Side-chain substitutions in a nanobody directed at a UPF0102 protein

The target is UPF0102 protein SAMN02745691_00012, from Eubacteriales.

Target sequence: MNKRQTGAQFEKITAEFLMEQGYTILEMNYRCRTGEIDIVAKEDGYICFVEVKYRNGTDYGFPAEAIGGRKRLTIFNTARHFLLTHGYQDETPARFDAVLILGKELELIRNAYGGFQG

Starting nanobody, numbered sequentially along the chain: QVQLVESGGGLVQPGGSLRLSCAASGSISDDSVMGWYRQAPGKQRELVAHILDEDSTRYADSVKGRFTISRDNAKNTVYLQMNSLKPEDTAVYYCNEARMYIDLPERRVREGYNSWGQGTQVTVSS

In silico complex, binder last:
Amino acid sequence: MNKRQTGAQFEKITAEFLMEQGYTILEMNYRCRTGEIDIVAKEDGYICFVEVKYRNGTDYGFPAEAIGGRKRLTIFNTARHFLLTHGYQDETPARFDAVLILGKELELIRNAYGGFQG
Amino acid sequence: QVQLVESGGGLVQPGGSLRLSCAASGSISDDSVMGWYRQAPGKQRELVAHILDEDSTRYADSVKGRFTISRDNAKNTVYLQMNSLKPEDTAVYYCNEARMYIDLPERRVREGYNSWGQGTQVTVSS
């Protein structure tokens, strides 16, 4: 199986896909003590924290429902680390987005966690 | 609700050093942003330093290189080491526990302050 090969290809393809959607990529694979965010980007004035979810042919669930509470907390804490260390402050537009990859198709979900509190 | 108590302030000559401590009455969450702010007479309260962890700190430009913030969650204490003090550093220094988070429905960064200490006076004069 070529998952390691497809991982590297998917990172490039996802970044190109996001740029076609109007995103400016700020950082790939942002890491800190609390976790990792796949892509940090900017779109429509928002700082966007983007998670990439790879699906096999039998797993067609929605990304927000598939992401557990513990994973959400890790993503949220890593985003706070980014914001603090890069000098972003109160009232800065920011959101969490997702890109689903199923086979050769990519789906962008803006504001993927908009139904969750904090 | 966590109560915060600052200590370590005092009168010091220019060029001197002080170490401020902020003791919490209960556990400080690992994901809280702890900070030091200061307020000089007739001025607005301003950020001095924030800390989330040892790799996630931010300083006001006016204190960068002279002040160091640190935290010891095992002791529920936040510190501010102040070196090369100047008369312009004269102020009441406040410790706080803050939340920085993304308001998911509103899609905005929020800074909320859960707790403030009562302050400790730092006076830098000859």

All structures and outcomes described here are computed predictions, and none has been tested experimentally.

With p.Glu111Thr in place in the binder's CDR3, predicted binding rises. The starting design has no reliable binding pose, whereas this mutant settles on the target with a backbone hydrogen bond between Thr111 and target Asp90. Removing a negative charge beside this acidic loop may relieve repulsion. The mutant becomes the template, the best design so far, from which further mutants are made.

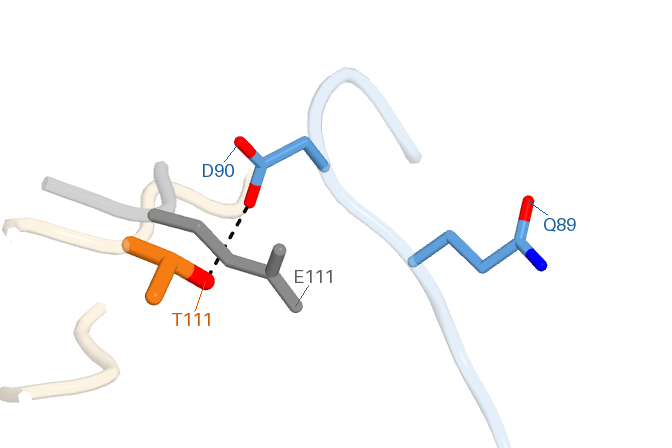
Close-up of p.Glu111Thr, with the old side chain in gray, the new one in orange and target Gln89 and Asp90 in blue. Here and below, any dashes link polar atoms that lie close in one sampled model; the text goes by what most predictions agree on, which may be fewer bonds.

Carrying p.Arg108Gln, the binder is predicted to bind worse than the template. Arg108 in CDR3 lies against target Glu91 and Pro93, while glutamine keeps only Glu91. Binder Arg107 also loses its hydrogen bond to target Tyr46, and binder Arg110 its salt bridge to target Glu91. A long, positive side chain probably suits this loop better, and Arg108 stays.

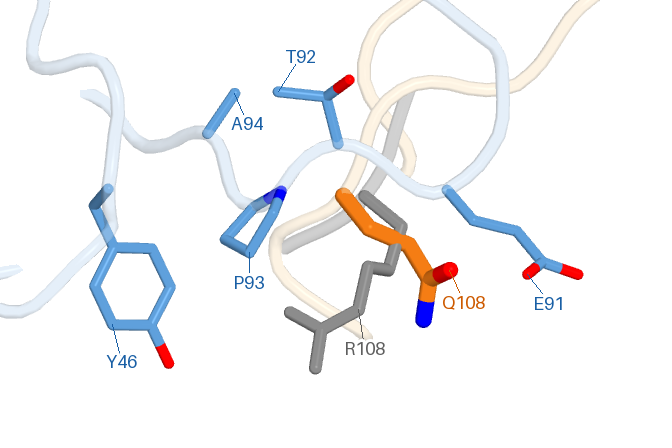
The p.Arg108Gln mutation with target Tyr46, Glu91 and Pro93.

The binder is modified through p.Asp53Glu/p.Arg107Thr, and its predicted affinity falls sharply. Asp53 in CDR2 only grazes target Arg33 and His81. Arg107 in CDR3 hydrogen-bonds to target Tyr46, rests against Arg95 and Asn111, and pairs its backbone with that of Ala94. The rejected mutant has no dependable pose. Position 107 has more to lose, but the two effects cannot be separated.

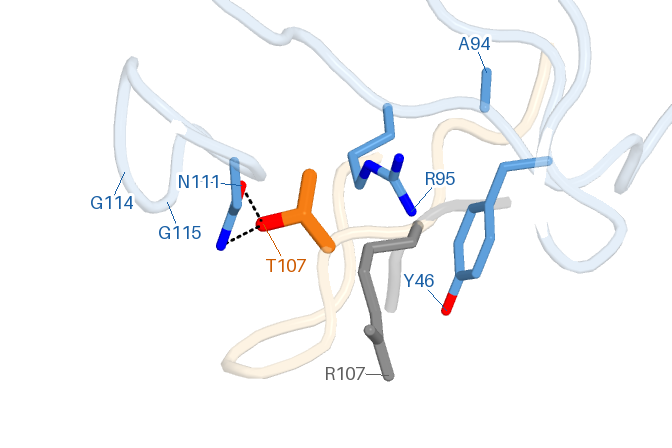
The p.Arg107Thr mutation with target Tyr46, Ala94, Arg95 and Asn111.

With p.Leu52Ser in place, modelled binding drops steeply. Leu52 in CDR2 rests on His81 in a target helix, and the serine mutant cannot be placed with confidence. A small polar side chain presumably cannot replace leucine's nonpolar cover of the ring. The template is unchanged.

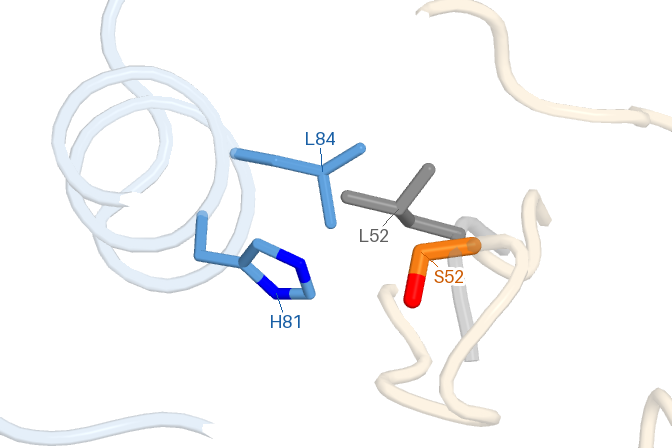
The p.Leu52Ser mutant laid onto the template's pose, with target His81 and Leu84.

With p.Leu104Pro, the binder is expected to bind less well. Leu104 in CDR3 sits among target Phe76, Phe96, Tyr113, Phe116 and Gly118. Proline keeps Phe76 and Phe116 but trades the others for Gly114 and Gln117, suggesting that it is too short for this aromatic cluster. Binder Asp53 and Arg108 gain salt bridges to target Arg33 and Glu91, but the hydrogen bond to target Tyr46 and the packing against Pro93 disappear. Leucine is retained.

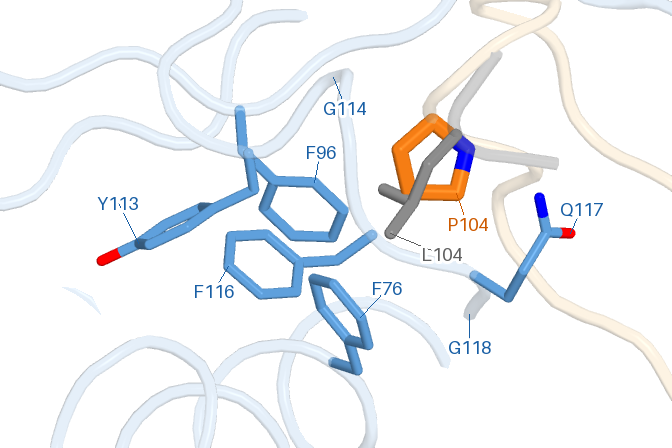
The p.Leu104Pro mutation with target Phe76, Phe96, Tyr113 and Phe116.

When the binder is altered by p.Pro105Leu, its computed affinity holds about steady. Pro105 in CDR3 merely brushes target Gly114, Phe116 and Gln117, and leucine finds no lasting partner, although binder Glu54 now meets target Arg33. This side chain seems to contribute little, and the template keeps proline.

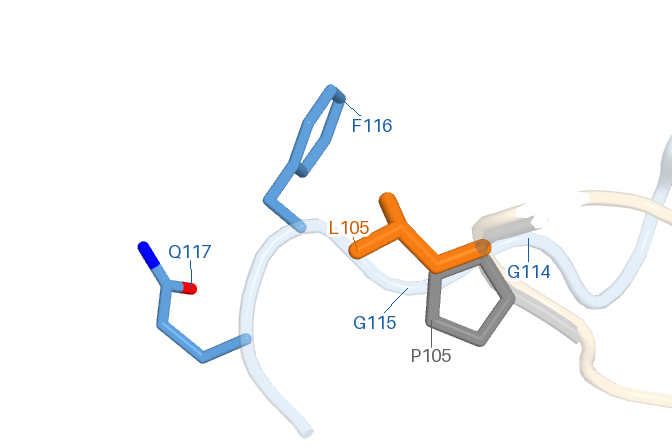
The p.Pro105Leu mutation with target Gly114, Phe116 and Gln117.

With p.Ile102Val in place, predicted binding falls. Ile102 in CDR3 occupies a hydrophobic patch formed by target Phe49, Leu83, Ala94 and Phe96. Valine is only one carbon smaller, yet the mutant lacks a well-defined pose, which suggests that the patch needs isoleucine's full reach. The mutation is dropped.

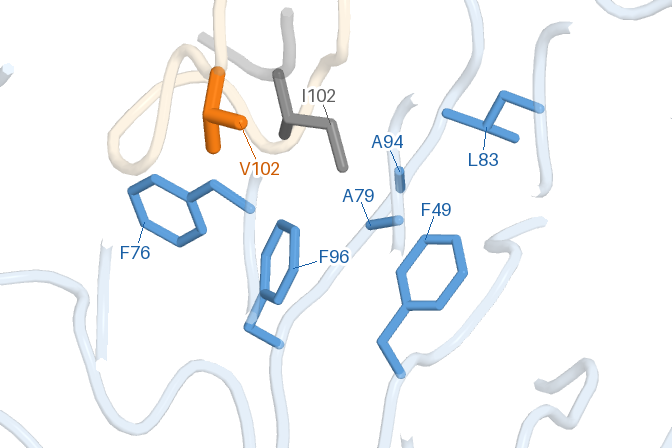
The p.Ile102Val mutation with target Phe49, Leu83, Ala94 and Phe96.

Bearing p.Met100Trp, the binder is predicted to hold the target more weakly. Met100 in CDR3 lies across target Leu83 and Leu84. Tryptophan keeps Leu84 and exchanges Leu83 for Tyr88, while binder Asp53 gains a salt bridge to target Arg33. The rigid indole may fit the helix surface less well than flexible methionine, which remains in the template.

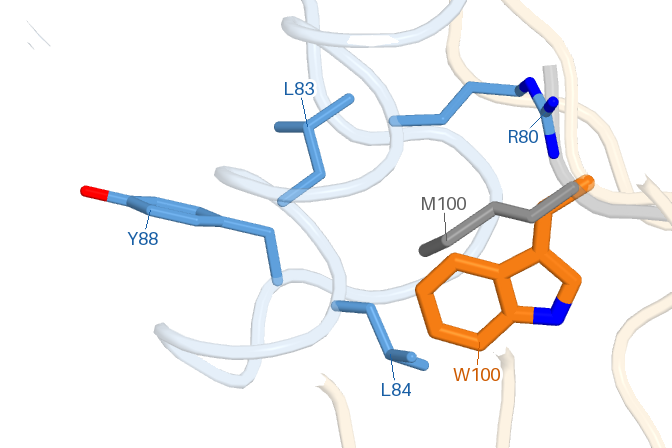
The p.Met100Trp mutation with target Leu83, Leu84 and Tyr88.

The binder is changed through p.Val109Tyr/p.Arg110His, and its modelled affinity falls greatly. In the template's CDR3, Val109 contacts target Leu83, Gln89, Asp90 and Thr92 and pairs its backbone with Glu91 and Thr92, while Arg110 forms a salt bridge with target Glu91. The mutant has no reliable pose and is discarded. Tyrosine may crowd the backbone pairing and histidine largely removes the charge, but neither effect is isolated.

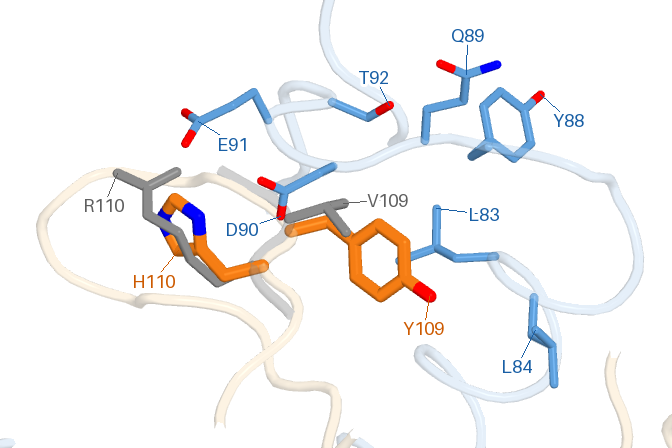
The p.Val109Tyr/p.Arg110His mutations with target Leu83, Gln89, Glu91 and Thr92.

With p.Ser56Arg in place, computed binding falls sharply. Ser56 in CDR2 sits against target His81 and hydrogen-bonds to it, whereas no convincing pose emerges with arginine. A long, charged side chain probably cannot fit where the small hydroxyl does, and serine is kept.

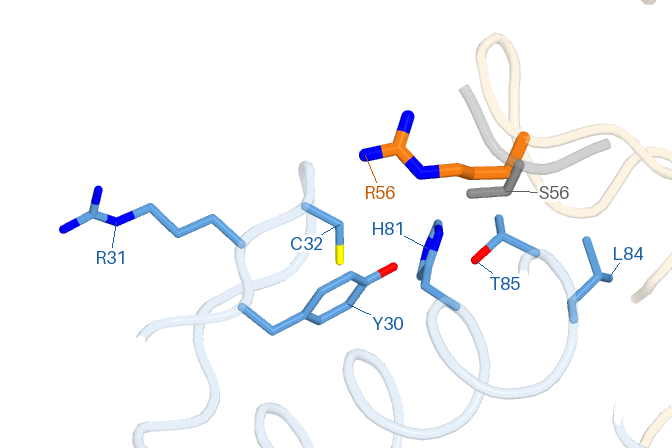
The p.Ser56Arg mutant laid onto the template's pose, with target Arg31, His81 and Thr85.

With p.Arg107Leu, the binder is expected to bind far worse. Leucine cannot reproduce arginine's side-chain hydrogen bond to target Tyr46 and has less reach toward Arg95 and Asn111. The pose becomes uncertain through this mutation alone, suggesting that Arg107 helps to anchor CDR3. The template stands.

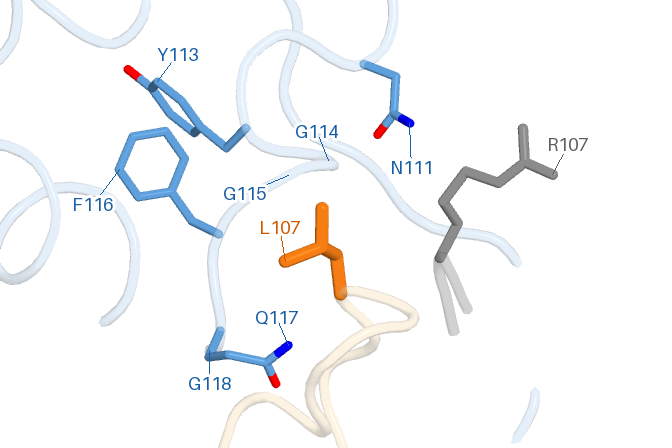
The p.Arg107Leu mutant laid onto the template's pose, with target Asn111, Tyr113 and Phe116.

The binder is modified through p.Arg58Tyr/p.Val109Leu, and its predicted affinity rises greatly. In CDR2, Arg58 touches only target Gly87, whereas tyrosine spreads over Thr85, His86 and Gly87 at the end of the helix. In CDR3, Leu109 preserves the backbone pairing with target Glu91 and Thr92, and its packing narrows to Leu83 and Gln89.

Neighbouring contacts shift as well. Binder His50 gains a hydrogen bond to the backbone of target Leu84, against which binder Leu52 now also rests. Binder Ile102 trades target Phe49 and Ala94 for Ala79, and binder Met100 leaves target Leu83. Closer seating of CDR2 on the helix may explain the gain, though neither mutation can be credited alone. Both enter the template.

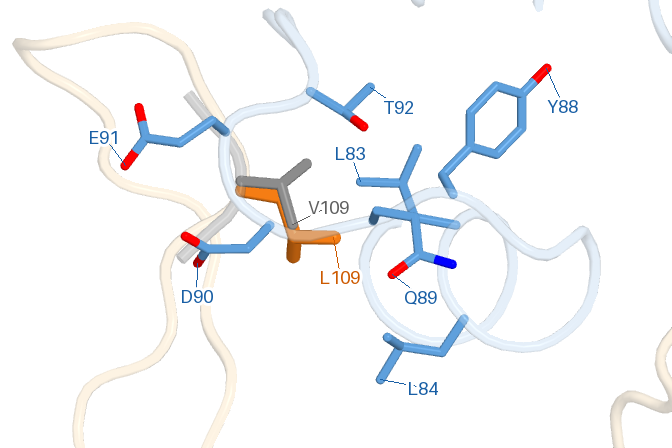
The p.Val109Leu mutation with target Leu83, Gln89, Glu91 and Thr92.

With p.Glu54Asp in place, modelled binding rises. Glu54 in CDR2 has no stable contact, while aspartate hydrogen-bonds to target His81. The shorter side chain appears to position the same charge more favorably, outweighing the lost packing of binder Arg107 against target Arg95. This mutant becomes the template.

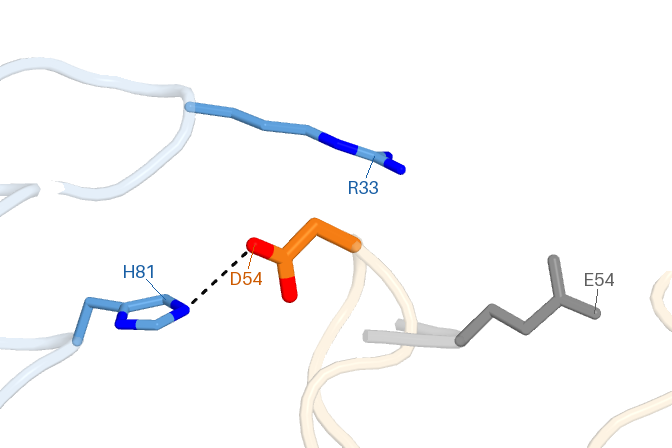
The p.Glu54Asp mutation, with the previous binder laid onto the new pose beside target Arg33 and His81.

Carrying p.His50Glu/p.Arg107Trp, the binder is predicted to bind much more weakly. His50 in CDR2 lies against target Leu84 and hydrogen-bonds to its backbone, and Arg107 bonds to target Tyr46 and Ala94. The mutant cannot be placed reliably and is set aside. Glutamate lacks histidine's ability to donate a hydrogen bond and tryptophan may be too bulky, so either or both could be responsible.

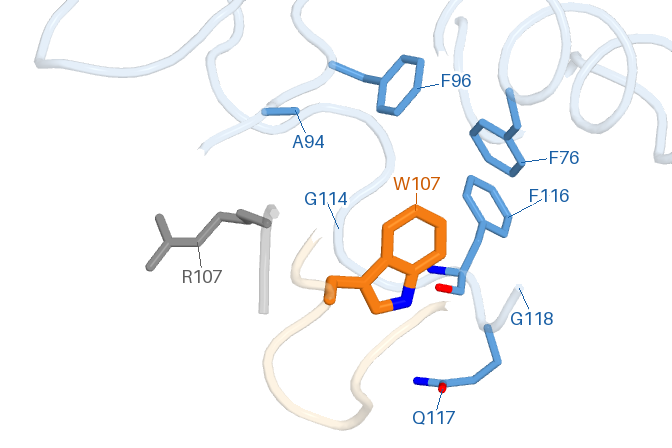
The p.Arg107Trp mutation, with the mutant laid onto the template's pose beside target Phe76, Ala94 and Phe96.

When the binder is altered by p.Asp54Pro/p.Arg107Lys, its computed affinity falls. Proline gives up the hydrogen bond to target His81. Lysine contacts target Tyr46, Arg95 and Asn111 and keeps the backbone pairing with Ala94, but no longer hydrogen-bonds to Tyr46. Binder Val33 gains contact with target Leu84, and binder Asp53 and Asp55 form salt bridges with target Arg33. These gains apparently fail to offset the lost bonds, whose separate costs are unknown, and the template is unchanged.

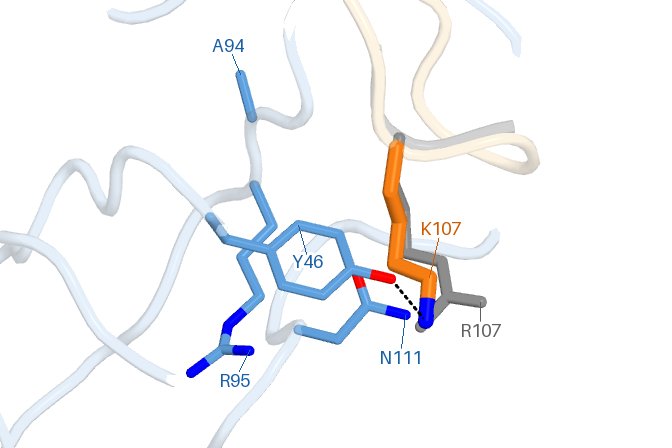
The p.Arg107Lys mutation with target Tyr46, Ala94, Arg95 and Asn111.

With p.Arg110Lys in place, predicted binding stays roughly level. Arginine's salt bridge to target Glu91 gives way to glancing contact with Asp90 and Glu91. That bridge seems dispensable, at least while a positive charge remains nearby. The template keeps arginine.

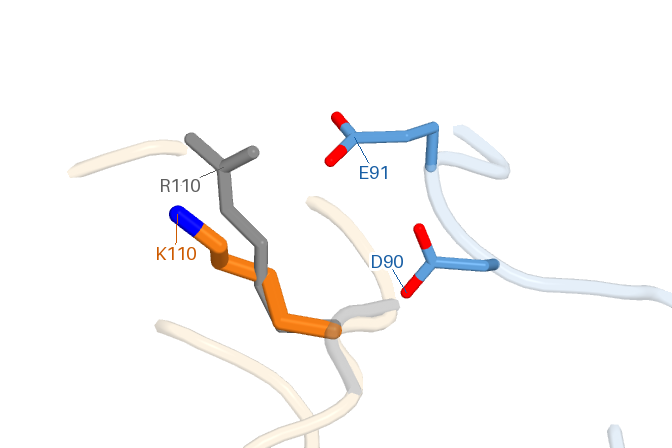
The p.Arg110Lys mutation with target Asp90 and Glu91.

The best design overall carries p.Glu54Asp/p.Arg58Tyr/p.Val109Leu/p.Glu111Thr. It has a confidently modelled interface and is predicted to bind far better than the starting nanobody.

Final sequence: QVQLVESGGGLVQPGGSLRLSCAASGSISDDSVMGWYRQAPGKQRELVAHILDDDSTYYADSVKGRFTISRDNAKNTVYLQMNSLKPEDTAVYYCNEARMYIDLPERRLRTGYNSWGQGTQVTVSS

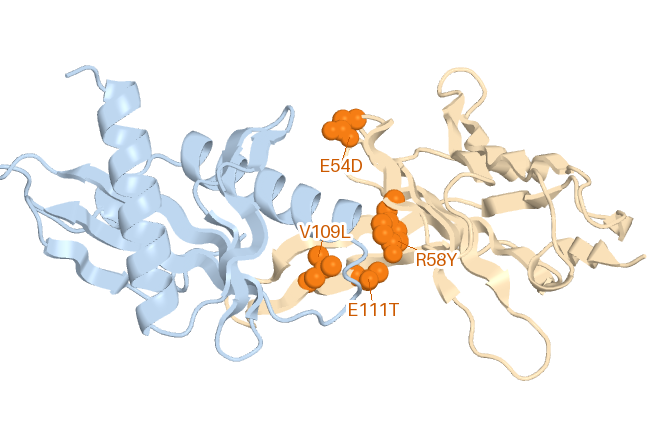
The final complex, with the target in pale blue, the binder in pale orange and side chains that differ from the start as orange spheres.

The predictions favor a binder whose CDR2 fits closely along the target helix from His81 to His86. Short hydrogen-bonding side chains at binder positions 54 and 56 engage target His81, Leu52 supplies nonpolar cover, and His50 reaches the backbone of target Leu84. Binder Tyr58 covers the helix end, although its benefit is seen only together with Leu109.

In CDR3, they favor flexible Met100 against the helix, full-length aliphatic Ile102 and Leu104 in the hydrophobic patch around target Phe96, and arginine at 107 for its bond to target Tyr46. Along the target's acidic Asp90–Glu91 loop, the preferred binder has a positive Arg108, an aliphatic residue at 109 that preserves backbone pairing, and neutral threonine rather than glutamate at 111. Position 105 tolerates leucine and position 110 lysine. The predictions weigh against shortening the hydrophobic side chains at 52, 102 and 104, adding bulk at 56 or 100, replacing Arg107, or relying on salt bridges to target Arg33 to make up for contacts lost elsewhere.